# Mutating a minibinder against a Thermomonosporaceae Zn-ribbon protein

The target is a putative RNA-binding Zn-ribbon protein involved in translation (DUF1610 family) from Thermomonosporaceae, possibly a single domain of it.

Target sequence: MQKQATTTRCASCGRPLRAASSVAAGRGPKCRAKVARQAREAARTRYAHKPQLVAKAEELLEAGGIVLVRGRVCRTVGSRGDQYLSHPDACNCRAGLRTRPYLCHHRIAADIYTAALGLAA

Starting minibinder: MSARRRFRRRLRRLIRRFKRLKRKLKRESPSPRRDANVNDLRVLIIFLREGADEAAGEEYNRFDPDNPEIARLWRRLMRLFRRYRREASQ

Co-folded model of the target and the binder:
Amino acid sequence: MQKQATTTRCASCGRPLRAASSVAAGRGPKCRAKVARQAREAARTRYAHKPQLVAKAEELLEAGGIVLVRGRVCRTVGSRGDQYLSHPDACNCRAGLRTRPYLCHHRIAADIYTAALGLAA
Amino acid sequence: MSARRRFRRRLRRLIRRFKRLKRKLKRESPSPRRDANVNDLRVLIIFLREGADEAAGEEYNRFDPDNPEIARLWRRLMRLFRRYRREASQ
Repeated sequence: MQKQATTTRCASCGRPLRAASSVAAGRGPKCRAKVARQAREAARTRYAHKPQLVAKAEELLEAGGIVLVRGRVCRTVGSRGDQYLSHPDACNCRAGLRTRPYLCHHRIAADIYTAALGLAA
Repeated sequence: MSARRRFRRRLRRLIRRFKRLKRKLKRESPSPRRDANVNDLRVLIIFLREGADEAAGEEYNRFDPDNPEIARLWRRLMRLFRRYRREASQ
């Protein structure tokens, strides 16, 4: 918490944020956890027709194989160290499937990850 | 005008050309090759809109277009990134 013309406040509840990690995240730990749970629940509903892909996306998230790049674009990591650019609406991992839009677990992971960070709005 | 602002202006113009090409291809008869090219353009436009800076531009090398019109615009995009990198490092 630094003296400034503005005070950083939780984007969910509006309370002032004191801890550096909370200021960087834009939310306190309780609100972060709530947003993350809501993001996972929303993904399970949105992608209910592909539950195996949701499970793979959750595994990728738990393994730490995703990092924010910019906006809702993330870098995702495959099992052999391959890296992809992934967004809720797009991923470049789709070798051999270029003939149609492809839903992959990297897209679902980016959707959950960036929503949990409060970027879905 | 700063190098970044100039880059953004040039990038917006190039994105419009990619969008126009996507619309042109969508008017062609459906085929697996046409559908792949339309999808590649859709994906590229999303990435450019969301994360276009010189670092993210290197990641777009995974798009290896087999359509000559896409390839020409792609080469212009790569030249734009190289130009921005030079101007930003001055």

All structures and outcomes are computed, so they describe predicted interface quality and have no support from experiment.

1. Mutating Glu50 to Ser, in the binder's second helix, leaves the modelled interface about as good as before. Glutamate packs against target Val73, whereas serine, in a shifted pose, touches and hydrogen-bonds to target Arg70. One contact seems to offset the other, and the starting design remains the baseline.

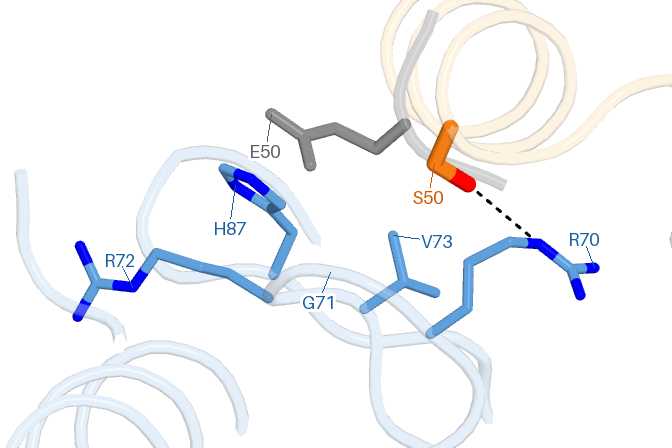
Glu50 to Ser near Arg70, Val73 and His87, with the old side chain gray, the new one orange and target residues blue. The close-ups each come from a single predicted structure, whose polar contacts are dashed; some don't hold up in repeat predictions, and the text doesn't count them.

2. With Pro32 to Leu, Asn37 to Lys and Ile46 to Lys, all in helix 2, the candidate underperforms in silico. No reliable binding mode emerges. Only Ile46 has steady contacts in the baseline, against target His87, Asp89 and Ala90, and a charged lysine may suit that patch poorly.

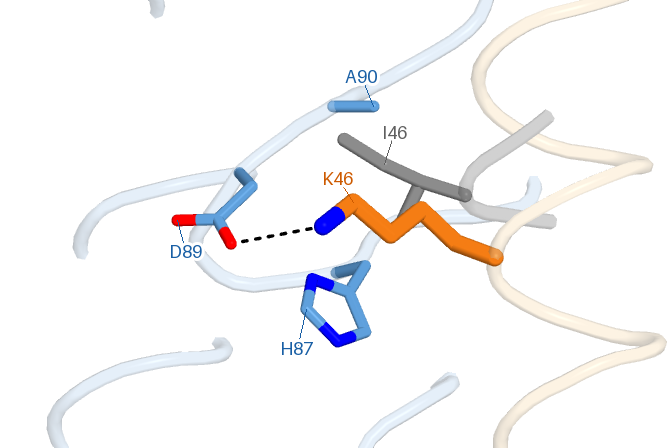
Ile46 to Lys beside target His87, Asp89 and Ala90.

3. Arg8 to Lys in helix 1, with Val43 to Lys and Ile46 to Thr in helix 2, is strongly disfavored by the calculation. The binder cannot be placed with confidence. Val43 and Ile46 both cover target Ala90, so making both polar may disrupt nonpolar packing, though their effects are not separated.

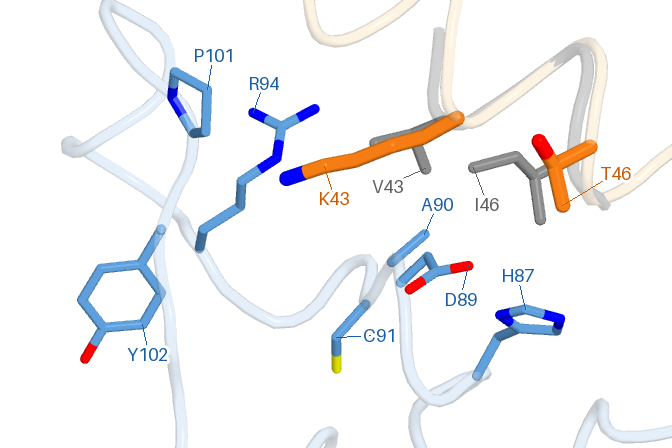
Val43 to Lys and Ile46 to Thr, overlaid on the earlier pose near target His87, Asp89 and Ala90.

4. Combining Arg8 to Asp, Val38 to Ala and Asp40 to Glu improves the modelled interface and sets a new baseline. Position 8 no longer holds a positive charge near target Arg70, and position 38 makes no steady contact either way. Position 40 gives up salt bridges to target Arg94 and Arg98 and merely grazes Leu97, while binder Asn39 gains hydrogen bonds to the backbone of target Gly96 and Arg98. Reduced repulsion and these new bonds may outweigh the losses.

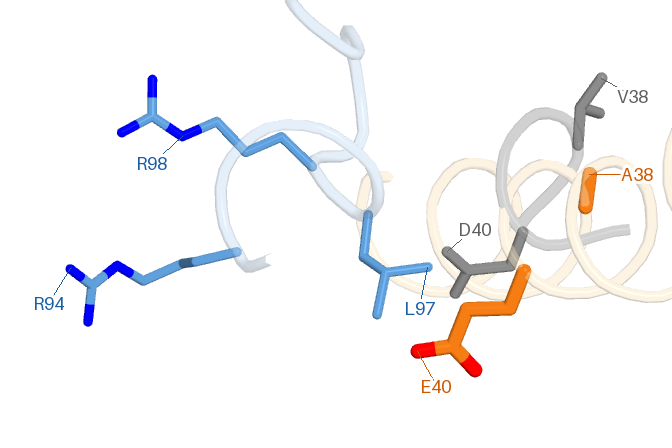
Asp40 to Glu and Val38 to Ala, with target Arg94, Leu97 and Arg98.

5. Pro32 to Gln, together with Asp53 to Gln and Arg62 to Asn in helix 3, underperforms badly in silico. Its docking is uncertain. In the baseline, Pro32 brushes target Thr99, Asp53 pairs with Arg70 and Arg62 rests on Tyr84. Neutral glutamine cannot keep the salt bridge, one possible cause.

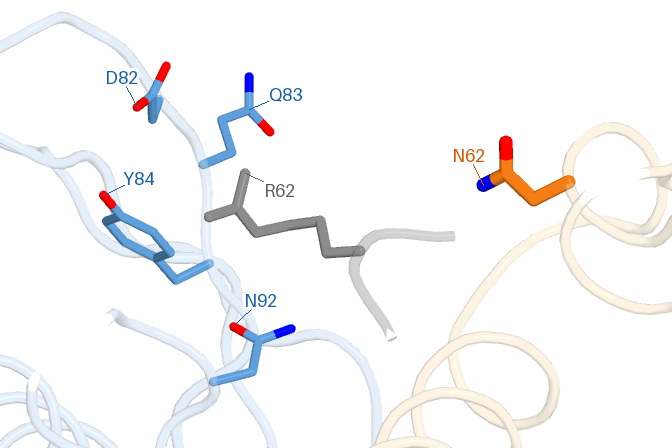
Arg62 to Asn, overlaid on the earlier pose near target Tyr84 and Asn92.

6. Phe47 to Thr alone makes the modelled interface deteriorate sharply. From helix 2, the phenyl ring contacts target Val73, Leu85, His87, Ala90, Cys91 and Asn92. Threonine is probably too small and polar to fill this site, and no dependable pose remains.

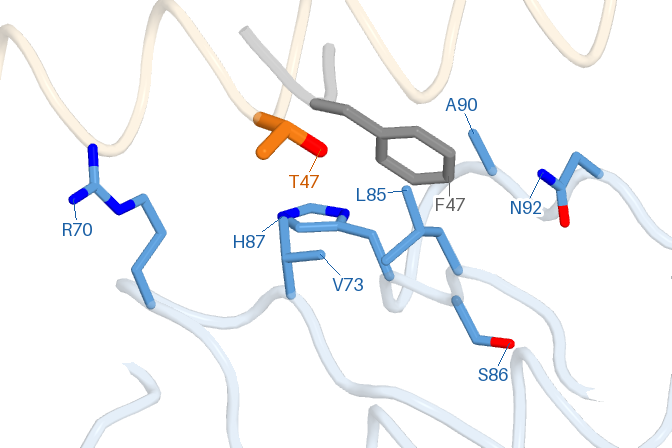
Phe47 to Thr among target Val73, Leu85, His87 and Ala90.

7. The calculation disfavors Asn39 to Ser paired with Glu50 to Leu. Neither new side chain can be located reliably on the target. Serine may be too short for Asn39's backbone bonds, and leucine cannot reproduce the hydrogen bonds that Glu50 now makes to target His87 and the Arg72 backbone.

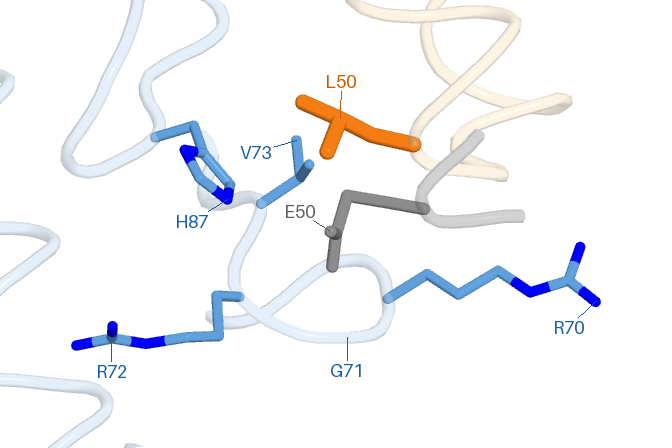
Glu50 to Leu near target Arg72, Val73 and His87.

8. A candidate carrying Glu50 to Asp, Asp53 to Glu and Arg62 to Gln falls far below the baseline in silico. It finds no convincing pose. Both acids keep their charge but change length, which may misalign them with target His87 and Arg70, respectively. Arg62's packing on target Tyr84 is also at stake.

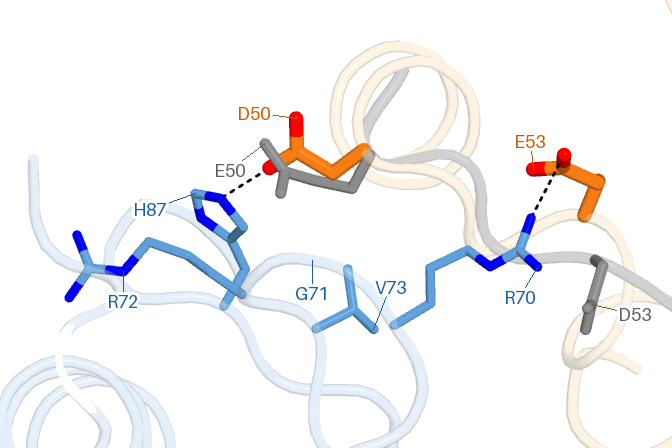
Glu50 to Asp and Asp53 to Glu near target Arg70, Arg72 and His87.

9. Arg49 to Glu, in helix 2, outperforms the baseline in silico and replaces it. Neither side chain touches the target steadily, and binder Gly51 loses a backbone hydrogen bond to target Arg70, so contacts do not explain the gain. A less positive binder may better complement this arginine-rich target.

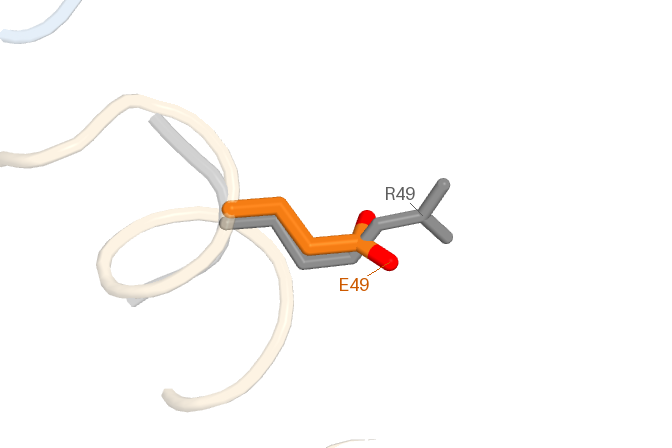
Arg49 to Glu, with no target residue near enough to draw.

10. When Asn39 to Asp, Arg42 to Met and Glu50 to Asn are combined in helix 2, the modelled interface deteriorates severely. No trustworthy complex forms. Aspartate and methionine lack the side-chain donors that presumably bond to the target backbone at Gly96 and Arg98 (from Asn39) and Asp89 (from Arg42). Asparagine also shortens the reach toward target His87.

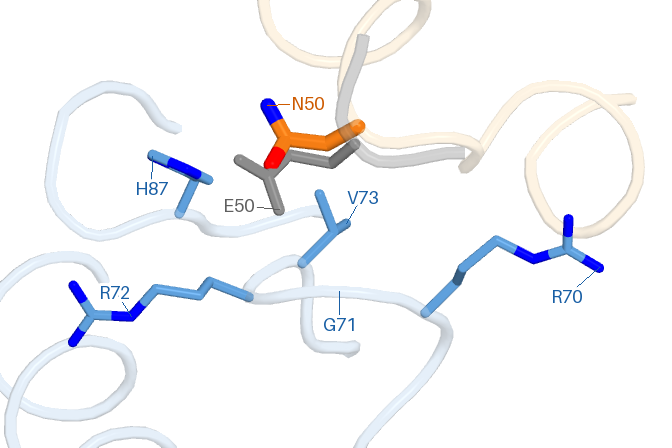
Glu50 to Asn beside target Arg72, Val73 and His87.

11. Asp35 to Ala, Ile46 to Met and Glu50 to Arg are together heavily disfavored by the calculation. The pose shifts: Ala35 loses target Thr99, Met46 retains only Ala90, and Arg50 trades its hydrogen bonds to Arg72 and His87 for a salt bridge with Asp89. Binder Asn39 and Arg42 lose their bonds to target Gly96 and Asp89, apparently more than the new contacts can repay.

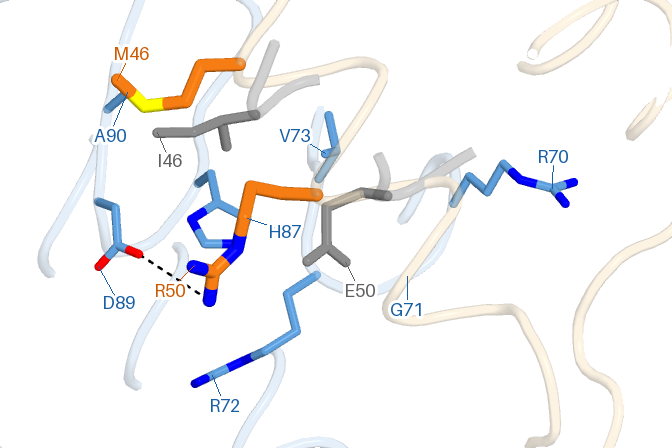
Glu50 to Arg and Ile46 to Met near target His87, Asp89 and Ala90.

12. Lys26 to Leu in helix 1, with Ile46 to Thr, is favored by the calculation and becomes the baseline. Position 26 makes no steady contact. Threonine keeps target His87 and Ala90 but releases Asp89, while binder Phe47, Glu50 and Tyr60 gain packing on target Ser86, Gly71 and Leu85, respectively. Threonine is thus acceptable here, which points toward Val43 to Lys as the likelier problem in candidate 3.

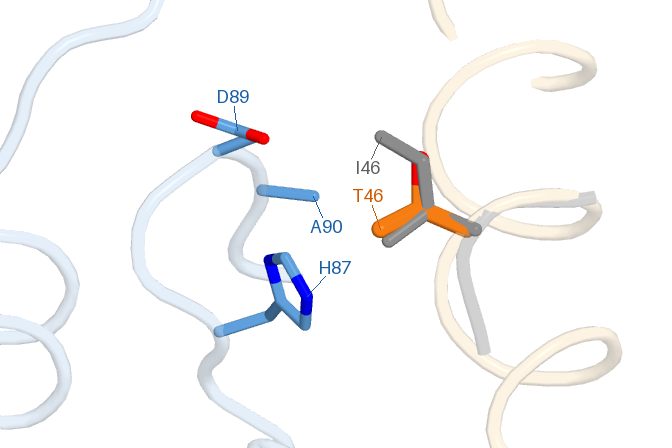
Ile46 to Thr beside target His87, Asp89 and Ala90.

13. The single mutation Phe47 to Tyr underperforms by a wide margin in silico. Of the ring's many target contacts only Val73 survives, and binder Glu59 loses its salt bridge to target Arg75. The site appears to have no room or suitable partner for the added hydroxyl.

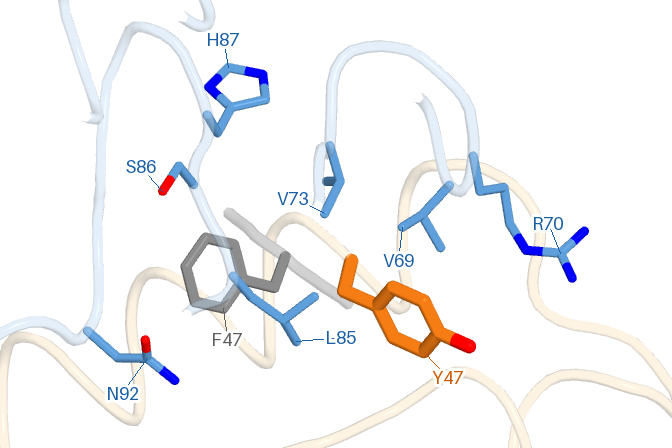
Phe47 to Tyr among target Val73, Leu85, Ser86 and His87.

14. With Ser29 to Arg in a loop, Asp53 to Glu and Arg62 to Asp, the modelled interface deteriorates greatly. The binder's position becomes uncertain. Ser29 and Asp53 make little or no contact in the baseline, but Arg62 pairs with target Asp82 and packs on Tyr84 and Asn92. Reversing its charge could turn attraction into repulsion.

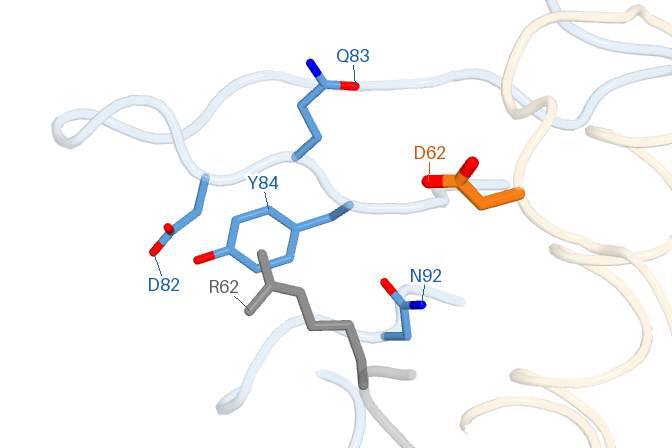
Arg62 to Asp, overlaid on the earlier pose near target Asp82, Tyr84 and Asn92.

15. Glu59 to Met, in helix 3, makes no appreciable difference in silico, and the baseline stands. Glutamate pairs with target Arg75, packs on Leu85 and makes a backbone hydrogen bond with Asn92, whereas methionine only skims Asn92. These contacts seem dispensable, although it is unclear why.

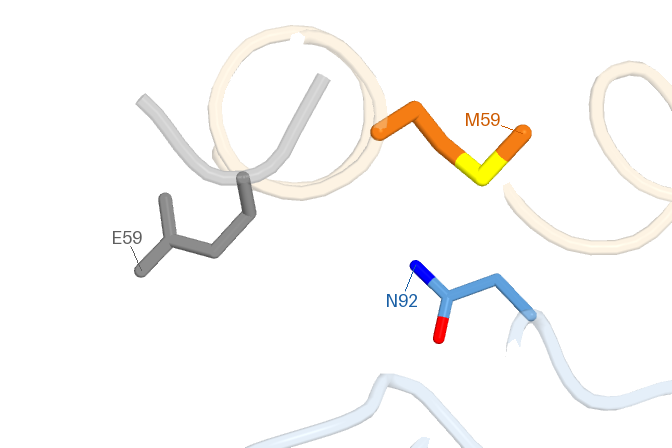
Glu59 to Met near target Asn92, with the old binder overlaid on the new pose.

16. Arg4 to Lys, Asn39 to Gln and Phe63 to Met jointly improve the modelled interface and are carried forward. In a shifted pose, position 4 no longer crowds target Arg70 with like charge, and loop position 63 leaves target Asn92 and Leu97. The longer Gln39 keeps the bond to the target's Gly96 backbone and adds packing on Leu97 and Tyr102. That packing plausibly helps, though no mutation is tested alone.

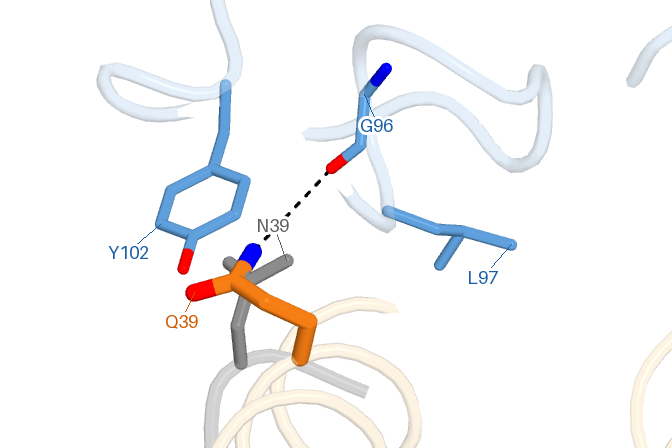
Asn39 to Gln with target Gly96, Leu97 and Tyr102.

17. The calculation disfavors Arg42 to Lys combined with Arg62 to Gln. Lysine keeps the bond to the target's Asp89 backbone, and Gln62 replaces faint contacts with a bond to the target's Gln83 backbone. Binder Glu40 and Ala52 lose packing on target Leu97 and Arg70, but other packing appears, so the cause is unclear.

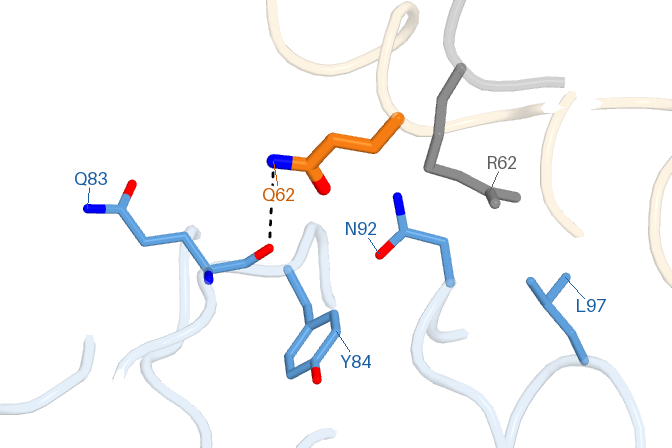
Arg62 to Gln near target Gln83, Tyr84, Asn92 and Leu97.

18. Glu40 to Ser with Gly51 to Lys underperforms markedly in silico. No well-defined pose is found. Serine may be too short to preserve packing on target Leu97, while lysine restricts the loop after helix 2 and brings positive charge near target Arg70.

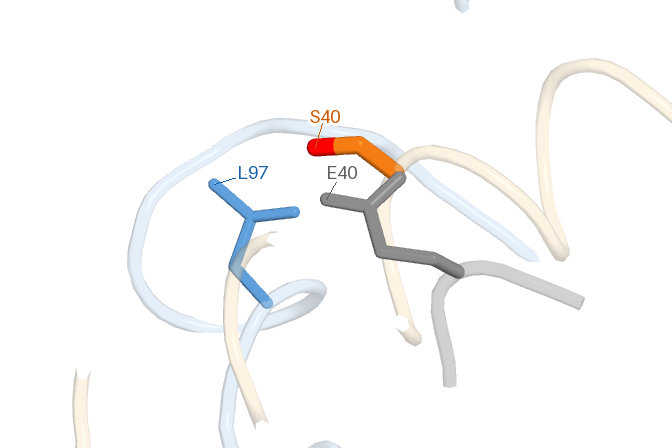
Glu40 to Ser beside target Leu97.

Candidate 16 is the best design overall, accumulating the mutations of candidates 4, 9, 12 and 16. It far outperforms the starting design in silico and has a confidently predicted interface.

Final sequence: MSAKRRFDRRLRRLIRRFKRLKRKLLRESPSPRRDANAQELRVLITFLEEGADEAAGEEYNRMDPDNPEIARLWRRLMRLFRRYRREASQ

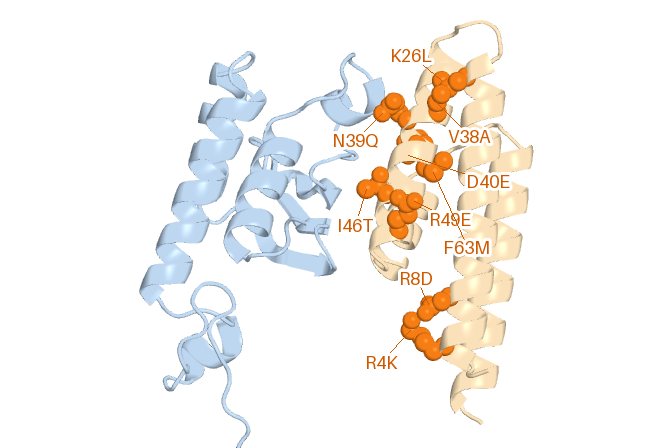
The final complex, with the target pale blue, the binder pale orange and side chains that differ from the start as orange spheres.

The predictions favor an interface carried mainly by the binder's second helix. The clearest preference is for phenylalanine at position 47, against target Val73 and Leu85, where both a small polar residue and a hydroxylated ring are costly. Around it, they favor hydrogen-bonding side chains of suitable reach: Gln39 at the target's Gly96 backbone, Arg42 at the Asp89 backbone, and Glu50 at His87 and the Arg72 backbone, although serine at 50 is tolerated in the starting design. Thr46 suffices to cover target His87 and Ala90, and Glu40 packs on Leu97. At the edges, binder Asp35 and Glu58 pair with target Arg100 and Arg75, while position 59 tolerates losing its charge.

The favored candidates also tend to shed positive charge, at binder positions 8, 26 and 49. Lysine at 43, 46 or 51 and replacement of Arg62 appear only in disfavored candidates and are best avoided, with the caveat that each comes alongside other mutations.